# Refining a minibinder against a bacterial phosphoesterase

The target is a phosphoesterase from a Clostridiales bacterium, and the binder is a 69-residue miniprotein.

Target sequence: MRILLLSDSHGNTEHLMAIKKMLATQGGYDALLFAGDGHGDISRLNAACPVYEVRGNCDLFSRQPDEQLLQFEDVKLLLAHGHLLGVKRGLSKLALHAKAKGARAAVYGHNHRQEINLIAGVHCINPGALTSGEYTVLHVENASVRVEFFQL

Starting binder: QELLVFRGIRLDPLRDVRVVRTIRDSPDRRTVLYAVRDDDGTPYWLTVTVRRLPDGREARTAYFTERPN

In silico complex, binder last:
């Protein structure tokens, strides 16, 4: 499976349109995950795949959930912006929260930094900030997790 | 070594990070194999590949594989 991971677009129209063009020209992803602080931007993409979004700390009046627990093949994944789990102070709370829910992966935002960490057996993945031109592709094959980091 | 930089990628907080192998797969693709441990001491291989795409962008792949101690 190929899963597009975005976060923290903060209304950046140029980068949002670049993603829209990419979606139109490169074939489909199996899902799109948006880890918050989108200010409604995700609706502008017209993705042809299932879209999952969570509320970030800057998403005032959003009706999106604070987190979602998702299943992709043999991988259970927590999607959360991370602001409620203290991700600026470290990833242990995020990882333990995800582990308690049976997740092997946690996709988060907030920090505006592309990274992958392995904490308590949980792959903690930040796709970076779309406002900075960062996006990530998650590859899931059975129980295997692999990320591919991109810059626009 | 809580912070790793792979041409714009950061991997933190991995432990006992060392480079095992560096491979230049092609002029546009390089792979680095790391031996690492997670925060509870479980050992992994970390494979990082950097490749240049035809449009000039760079793609950076990372994944963990379990390894014996």
């Amino acid at each position: 499976m190929r899963i597009l991971l975005l976060s923290d677009s903060h209304g950046n129209t140029e980068h949002l349109m670049a993603i829209k063009k990419m979606l139109a020209t490169q074939g489909g992803y199996d899902a799109l995950l948006f880890a918050g602080d989108g200010h409604g931007d995700i609706s502008r993409l017209n993705a042809a795949c299932p879209v999952y979004e969570v509320r970030g700390n800057c998403d005032l009046f959003s009706r999106q959930p604070d987190e979602q627990l998702l299943q992709f093949e043999d991988v259970k994944l927590l999607l959360a912006h991370g602001h409620l789990l203290g991700v600026k102070r470290g990833l242990s709370k995020l990882a333990l929260h995800a582990k308690a829910k049976g997740a092997r992966a946690a996709v988060y935002g907030h920090n505006h930094r592309q990274e992958i960490n392995l904490i308590a057996g949980v792959h903690c993945i930040n796709p970076g900030a779309l406002t900075s031109g960062e996006y990530t592709v998650l590859h899931v094959e059975n129980a295997s997790v692999r990320v591919e980091f991109f810059q626009l | 070594q809580e912070l790793l930089v792979f041409r714009g990628i950061r991997l933190d907080p991995l432990r006992d990070v060392r480079v095992v192998r560096t491979i230049r797969d092609s002029p546009d693709r390089r792979t680095v194999l790391y031996a690492v441990r997670d925060d509870d001491g479980t050992p992994y291989w970390l494979t990082v590949t950097v490749r240049r795409l035809p449009d000039g962008r760079e793609a950076r792949t990372a994944y963990f594989t379990e390894r014996p101690n």

The site centres on two target strands, E115 to I119 and S144 to Q151, and their adjoining loops. Every residue numbered above 100 here belongs to the target, and all others to the binder. The structures are computed rather than measured, so each effect on binding is a prediction. Each variant builds on the running best, initially the starting binder.

## T61S and F64Y

Both changes lie in binder strand 4, where T61 rests against R146 and F64 against I116, L118 and H123. Upon T61S and F64Y, the complex is predicted to form about as readily, so neither is kept. S61 hydrogen-bonds to the V147 backbone, while Y64 retains the old ring's partners, suggesting room for a hydroxyl.

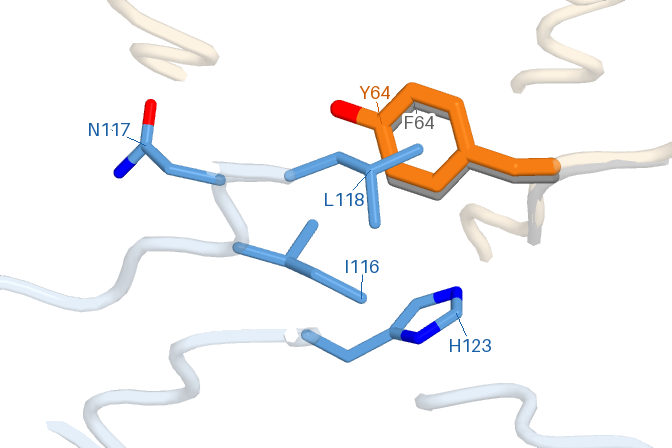
F64Y beside target I116, L118 and H123, with the old side chain gray, the new one orange and target residues blue. The close-ups each come from a single predicted structure, whose polar contacts are dashed; the text counts only contacts that most of the models share.

## R10W and L14K

In a binder loop, R10 lies against the like-charged R113, and L14 grazes L118. R10W with L14K gives roughly equal predicted affinity and is set aside. W10 packs on R113 and E115, but K14 finds no steady partner, and P13 and D39 leave I119. Gains and losses may cancel.

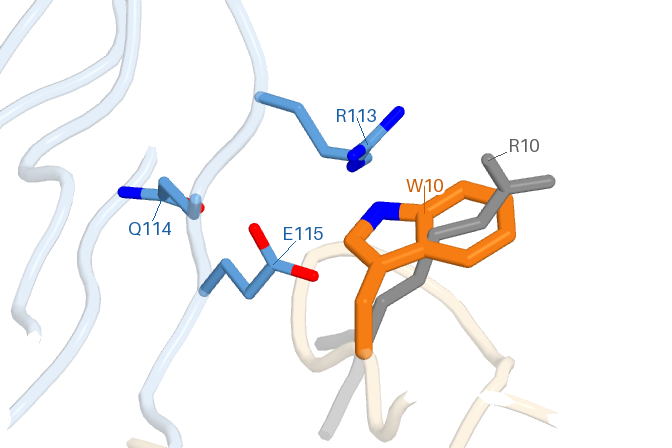
R10W near target R113, Q114 and E115.

## D38N and A62H

D38 in strand 2 touches L118, and A62 in strand 4 pairs its backbone with V147. For binding, D38N and A62H presumably make the binder inferior to the running best. No reliable pose emerges. Histidine may crowd the paired strands, though D38N could also contribute.

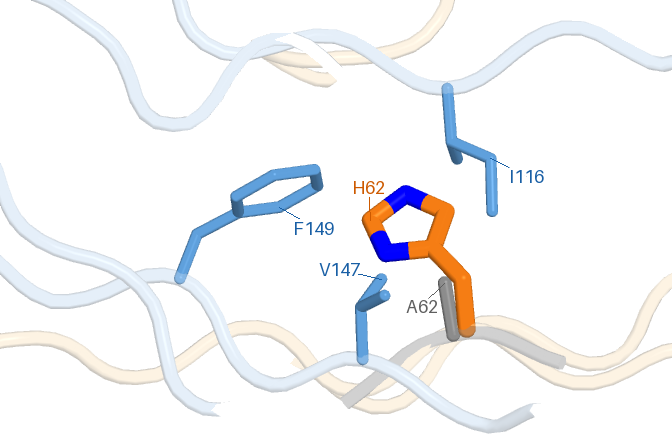
A62H with target I116, V147 and F149.

## R51P and Y63N

R51 in strand 3 forms a salt bridge with E148, and Y63 in strand 4 leans on R146. The computed verdict on R51P with Y63N is strongly destabilizing for binding. The model cannot place this variant confidently. Proline removes the positive charge and fits strands poorly, while asparagine gives up an aromatic surface.

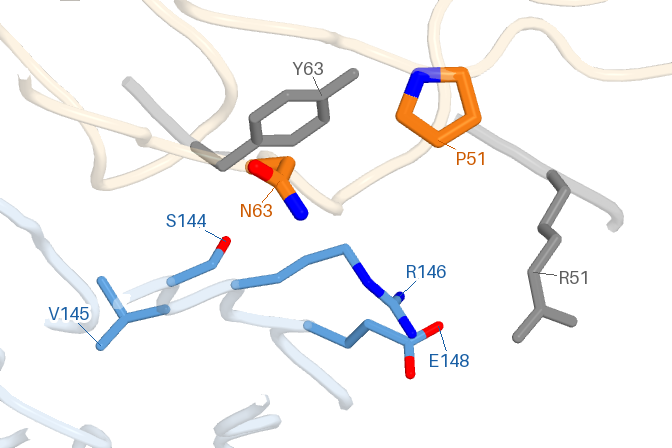
Y63N and R51P with target S144, V145, R146 and E148.

## D12F, D39F and F64M

The backbone of loop residue D12 hydrogen-bonds to N117. D39, in another loop, touches I119 and bonds to the A120 backbone, while F64 covers I116, L118 and H123. D12F, D39F and F64M are predicted to weaken binding greatly. With no dependable pose, the cause could be the bulkier loops, the missing ring at 64, or both.

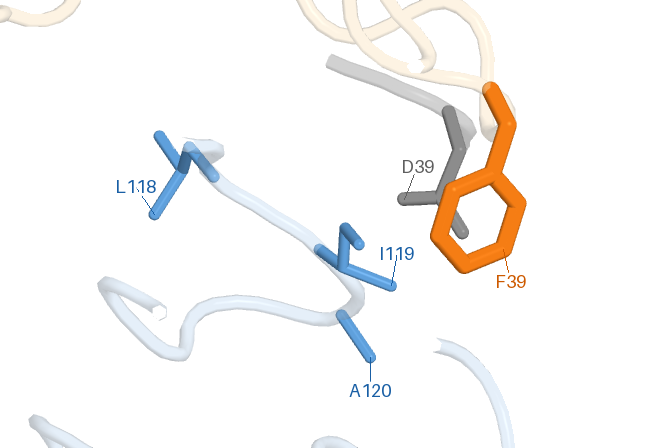
D39F beside target L118, I119 and A120.

## P13A and F64M

Loop residue P13 sits against N117 and I119, and F64 against the neighbouring nonpolar patch. Swap in P13A and F64M, and the modelled binder ends up much weaker, without a convincing placement. The recurrence of F64M suggests that flexible methionine replaces a flat ring poorly, although losing proline may also loosen the loop.

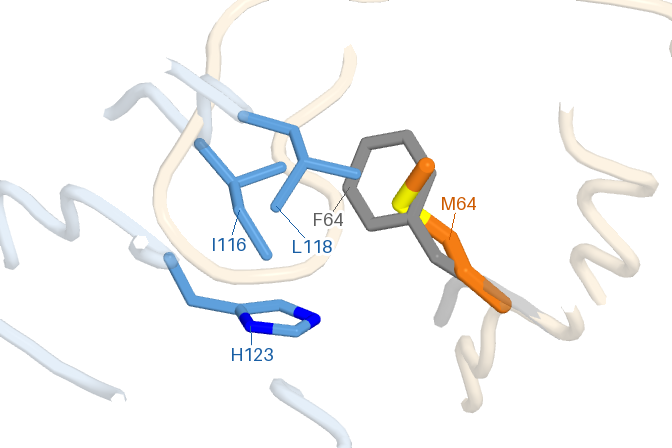
F64M overlaid on the earlier design's pose, with target I116, L118 and H123.

## G8N, D38E and F64Y

Loop residue G8 only brushes Q114, D38 touches L118, and F64 lies on I116, L118 and H123. Upon G8N, D38E and F64Y, the complex is predicted to form more readily, and this variant becomes the running best.

N8 still only brushes Q114. The longer E38 reaches I119 and hydrogen-bonds to the A120 backbone, while P13 and D39 release I119. Y64 bonds to the I116 backbone, and R15 to that of L118. These polar links plausibly help, but no single change can take the credit.

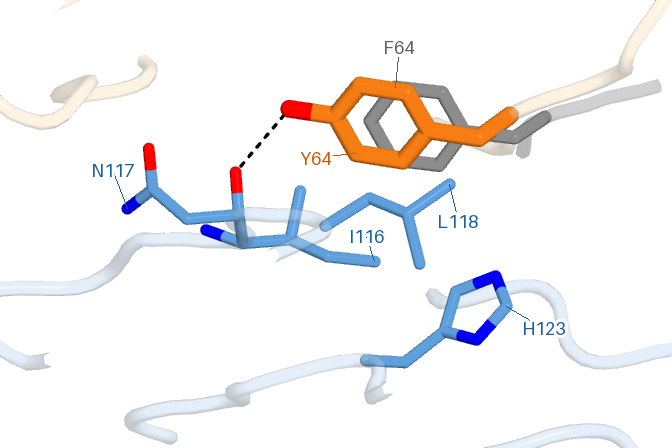
F64Y among target I116, N117, L118 and H123.

## R10N and T61S

R10 now touches E115 as well as the like-charged R113, and T61 touches R146 and E148. R10N with T61S brings a large predicted affinity gain, and both carry forward into the new running best.

N10 pairs its backbone with I116, and both packs against and hydrogen-bonds to N117. S61 stays on E148. Nearby, R7 gains a salt bridge with E134, and N8 bonds to Q114. The recent backbone bonds from R15 and Y64 disappear, as does E38's contact with I119.

A compact, polar asparagine may let the loop settle along the target strand. Charge removal alone seems insufficient, since the R10W variant showed no gain. The contribution of T61S remains unresolved.

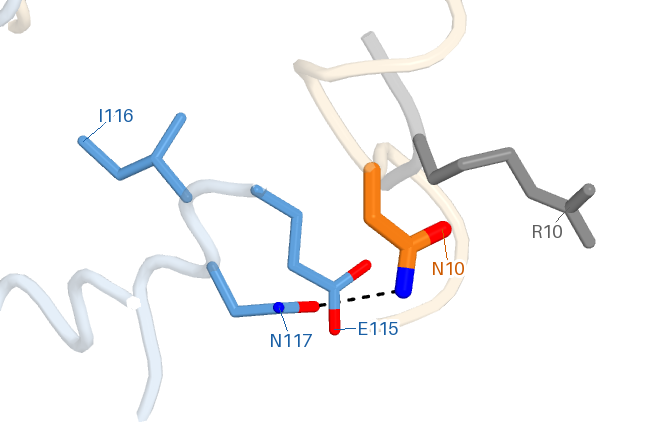
R10N with target E115, I116 and N117, the old binder overlaid on the new pose.

## R7Q, N10L and A62Q

R7 bridges to E134, N10 bonds to I116 and N117, and A62 pairs with V147. For binding, R7Q, N10L and A62Q presumably leave the binder far inferior to the running best. Its placement is uncertain. Glutamine lacks R7's charge, leucine lacks N10's polar side chain, and position 62 again grows, so several causes are plausible.

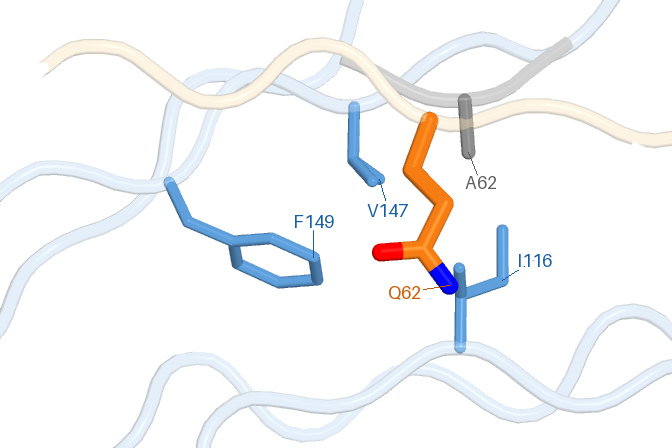
A62Q near target I116, V147 and F149.

## Y63E and T65V

In strand 4, Y63 now spans S144, V145 and R146, while T65 has no lasting target contact. The computed verdict on Y63E with T65V is strongly destabilizing for binding, and no trustworthy pose results. Glutamate might seem a natural partner for R146, but it probably cannot replace the ring's broad packing.

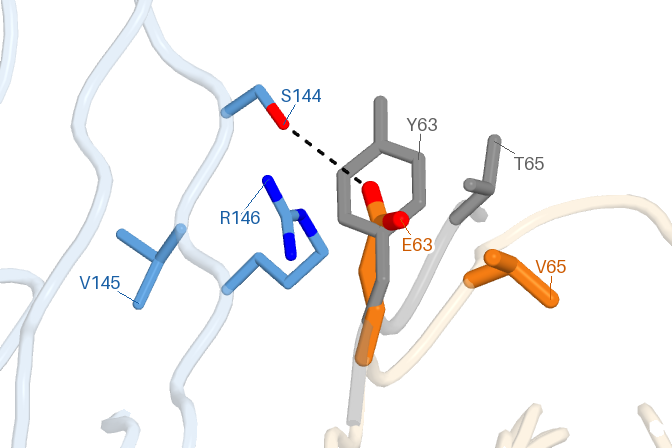
Y63E and T65V beside target S144, V145 and R146.

## R57N, Y63E and N69Q

R57 in strand 4 hydrogen-bonds to the Q151 backbone, Y63 covers S144 to R146, and terminal N69 has no steady partner. R57N, Y63E and N69Q are predicted to weaken binding sharply. The pose is unresolved. Y63E is again a suspect, and asparagine at 57 may be too short to reach Q151.

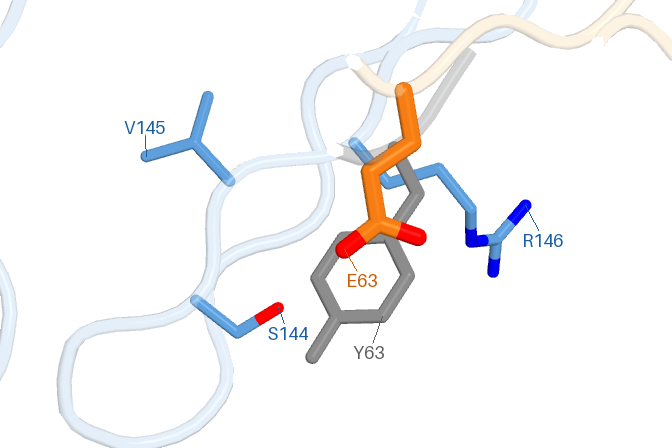
Y63E with target S144, V145 and R146.

## R57S, A62M and Y64W

Along strand 4, R57 bonds to Q151, A62 pairs with V147, and Y64 rests on I116 and L118. Swap in R57S, A62M and Y64W, and the binder is expected to be much weaker. The model finds no clear arrangement. Enlarging both 62 and 64 may overfill the interface, while serine sacrifices arginine's reach.

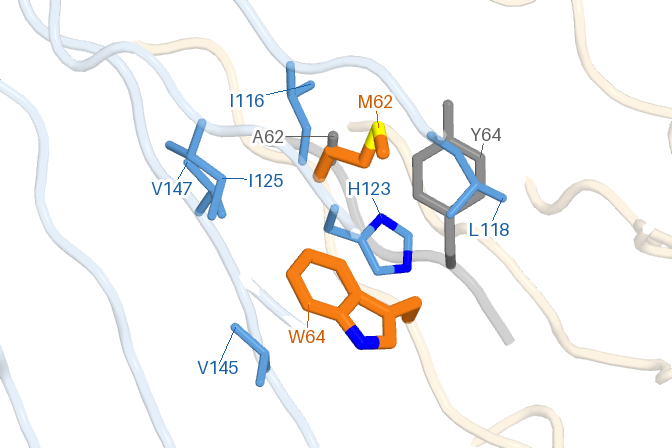
Y64W and A62M among target I116, L118, H123, I125, V145 and V147.

## I9L and R57E

Loop residue I9 packs against I116, and R57 reaches the Q151 backbone. Upon I9L and R57E, the complex is predicted to form far less readily, with no reliable pose. Glutamate cannot donate hydrogen bonds as arginine does, and leucine's different branching may also disturb the loop.

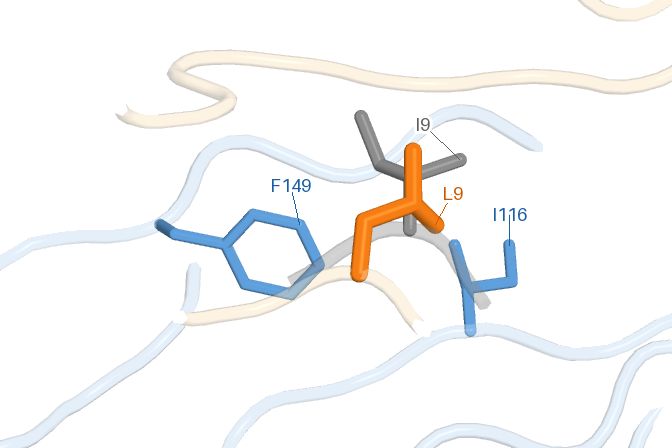
I9L near target I116 and F149.

## V5P, E38L and Y63D

Loop residue V5 makes no steady contact. E38 touches L118 and A120 and bonds to the A120 and G121 backbones, while Y63 spans S144 to R146. V5P, E38L and Y63D give a large predicted affinity loss.

P5 stays unengaged, L38 keeps only L118, and D63 only R146. The R7 salt bridge and N10 hydrogen bonds vanish too. Leucine's side chain cannot hydrogen-bond, which likely explains its lost hold on the target loop.

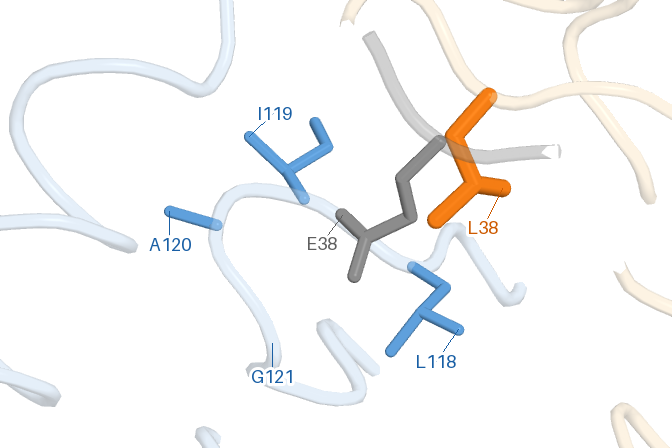
E38L beside target L118, I119, A120 and G121.

## Y44R, S61P and Y64F

Y44 in strand 3 touches L118, S61 touches E148, and Y64 lies on I116 and L118. For binding, Y44R, S61P and Y64F presumably make the binder far inferior to the running best.

The new residues keep those partners, yet R7 loses E134, I9 loses I116, and N8 loses its bond to the Q114 backbone. Local contacts explain little here, though proline could distort strand 4.

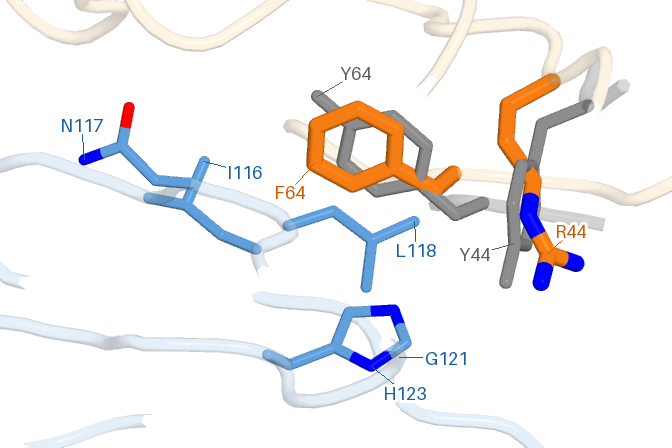
Y64F and Y44R with target I116, N117, L118, G121 and H123.

## R57N and Y63E

R57 bonds to Q151 and Y63 covers S144 to R146, and this time N69 is untouched. The computed verdict on R57N with Y63E is strongly destabilizing for binding, again without a settled pose. The earlier loss therefore did not require N69Q, though these two changes remain unseparated.

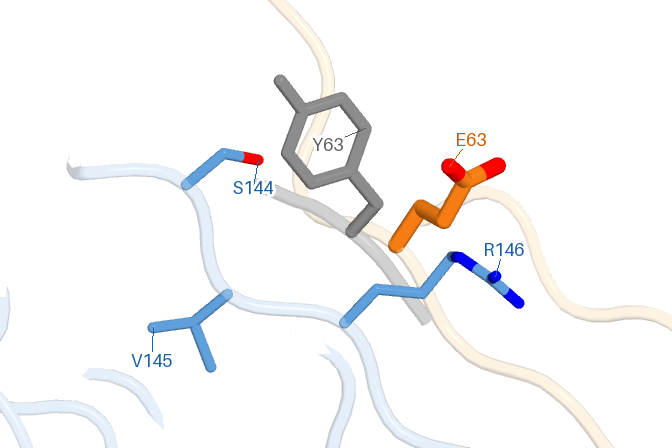
Y63E alongside target S144, V145 and R146.

## I9F and E38G

I9 contacts I116, and E38 holds the target loop at A120 and G121. I9F and E38G are predicted to weaken binding greatly. F9 touches both I116 and F149, but G38 has no steady partner, and R7 and N8 lose their links to E134 and Q114. Extra nonpolar contact apparently cannot offset the missing polar anchors.

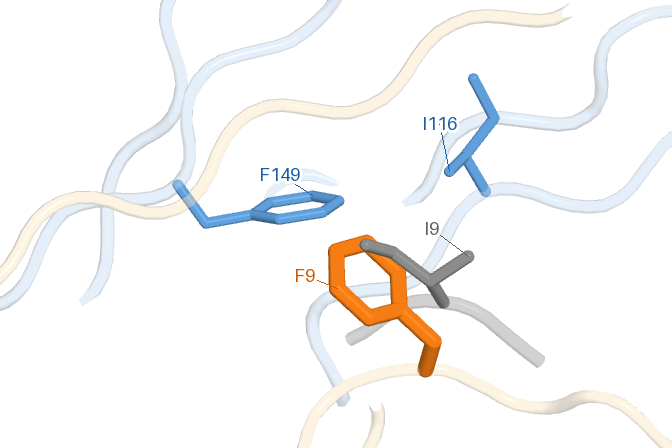
I9F with target I116 and F149.

## L14I, A59L and Y63H

L14 skims L118, A59 in strand 4 sits against F150, and Y63 spans S144 to R146. Swap in L14I, A59L and Y63H, and the modelled binder ends up much weaker, with an uncertain pose. Leucine may crowd F150, and histidine may offer too small a ring.

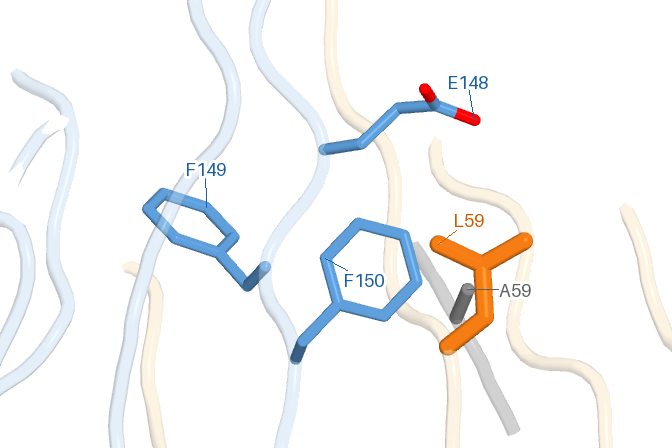
A59L near target E148, F149 and F150.

## D25P and T31V

Neither D25 in strand 1 nor T31 in strand 2 contacts the target steadily. Upon D25P and T31V, the complex is predicted to form less readily. The replacements also stay clear of the target, so contacts offer no explanation. Proline may disturb the binder's own fold.

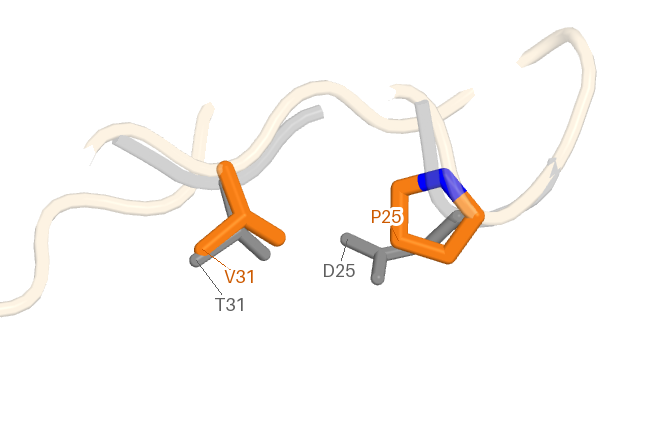
D25P and T31V, with no target residue close enough to draw.

## The final design

The best design overall carries G8N, R10N, D38E, T61S and F64Y. It is predicted to bind far better than the starting binder, through a confidently modelled interface.

Final binder: QELLVFRNINLDPLRDVRVVRTIRDSPDRRTVLYAVREDDGTPYWLTVTVRRLPDGREARSAYYTERPN

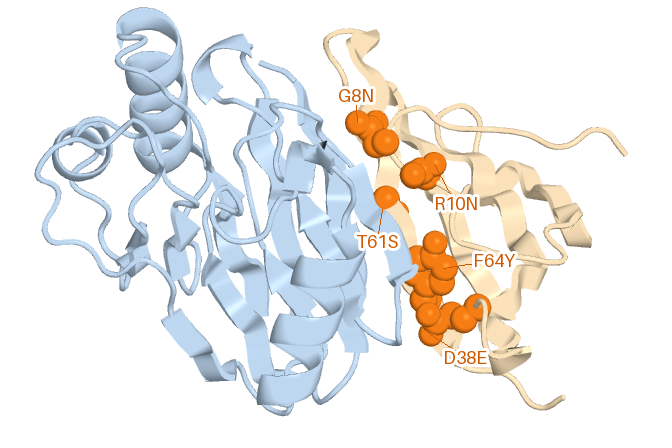
The final complex, with the target pale blue, the binder pale orange and side chains that differ from the start as orange spheres.

## What this target wants

The predictions favor a binder that pairs its backbone with both target strands: R60 and A62 with F149 and V147, and N8 and N10 with I116. Around this pairing they favor polar side chains that suit their partners: asparagines at 8 and 10 for Q114 and N117, glutamate at 38 for the A120 and G121 backbones, and arginines at 7, 51 and 57 for E134, E148 and Q151.

For packing, they favor tyrosine at 63 across S144 to R146, a phenylalanine-sized or tyrosine-sized ring at 64 over I116 and L118, and small residues at 59 and 62. I9, P13, Y44 and L53 complete the cover of I116, I119, L118 and F150.

The models disfavor variants that enlarge 62, replace Y63 or R57, remove the polar side chain at 38, or put proline into a strand. Because changes always came in combination, these preferences remain inferences about individual positions.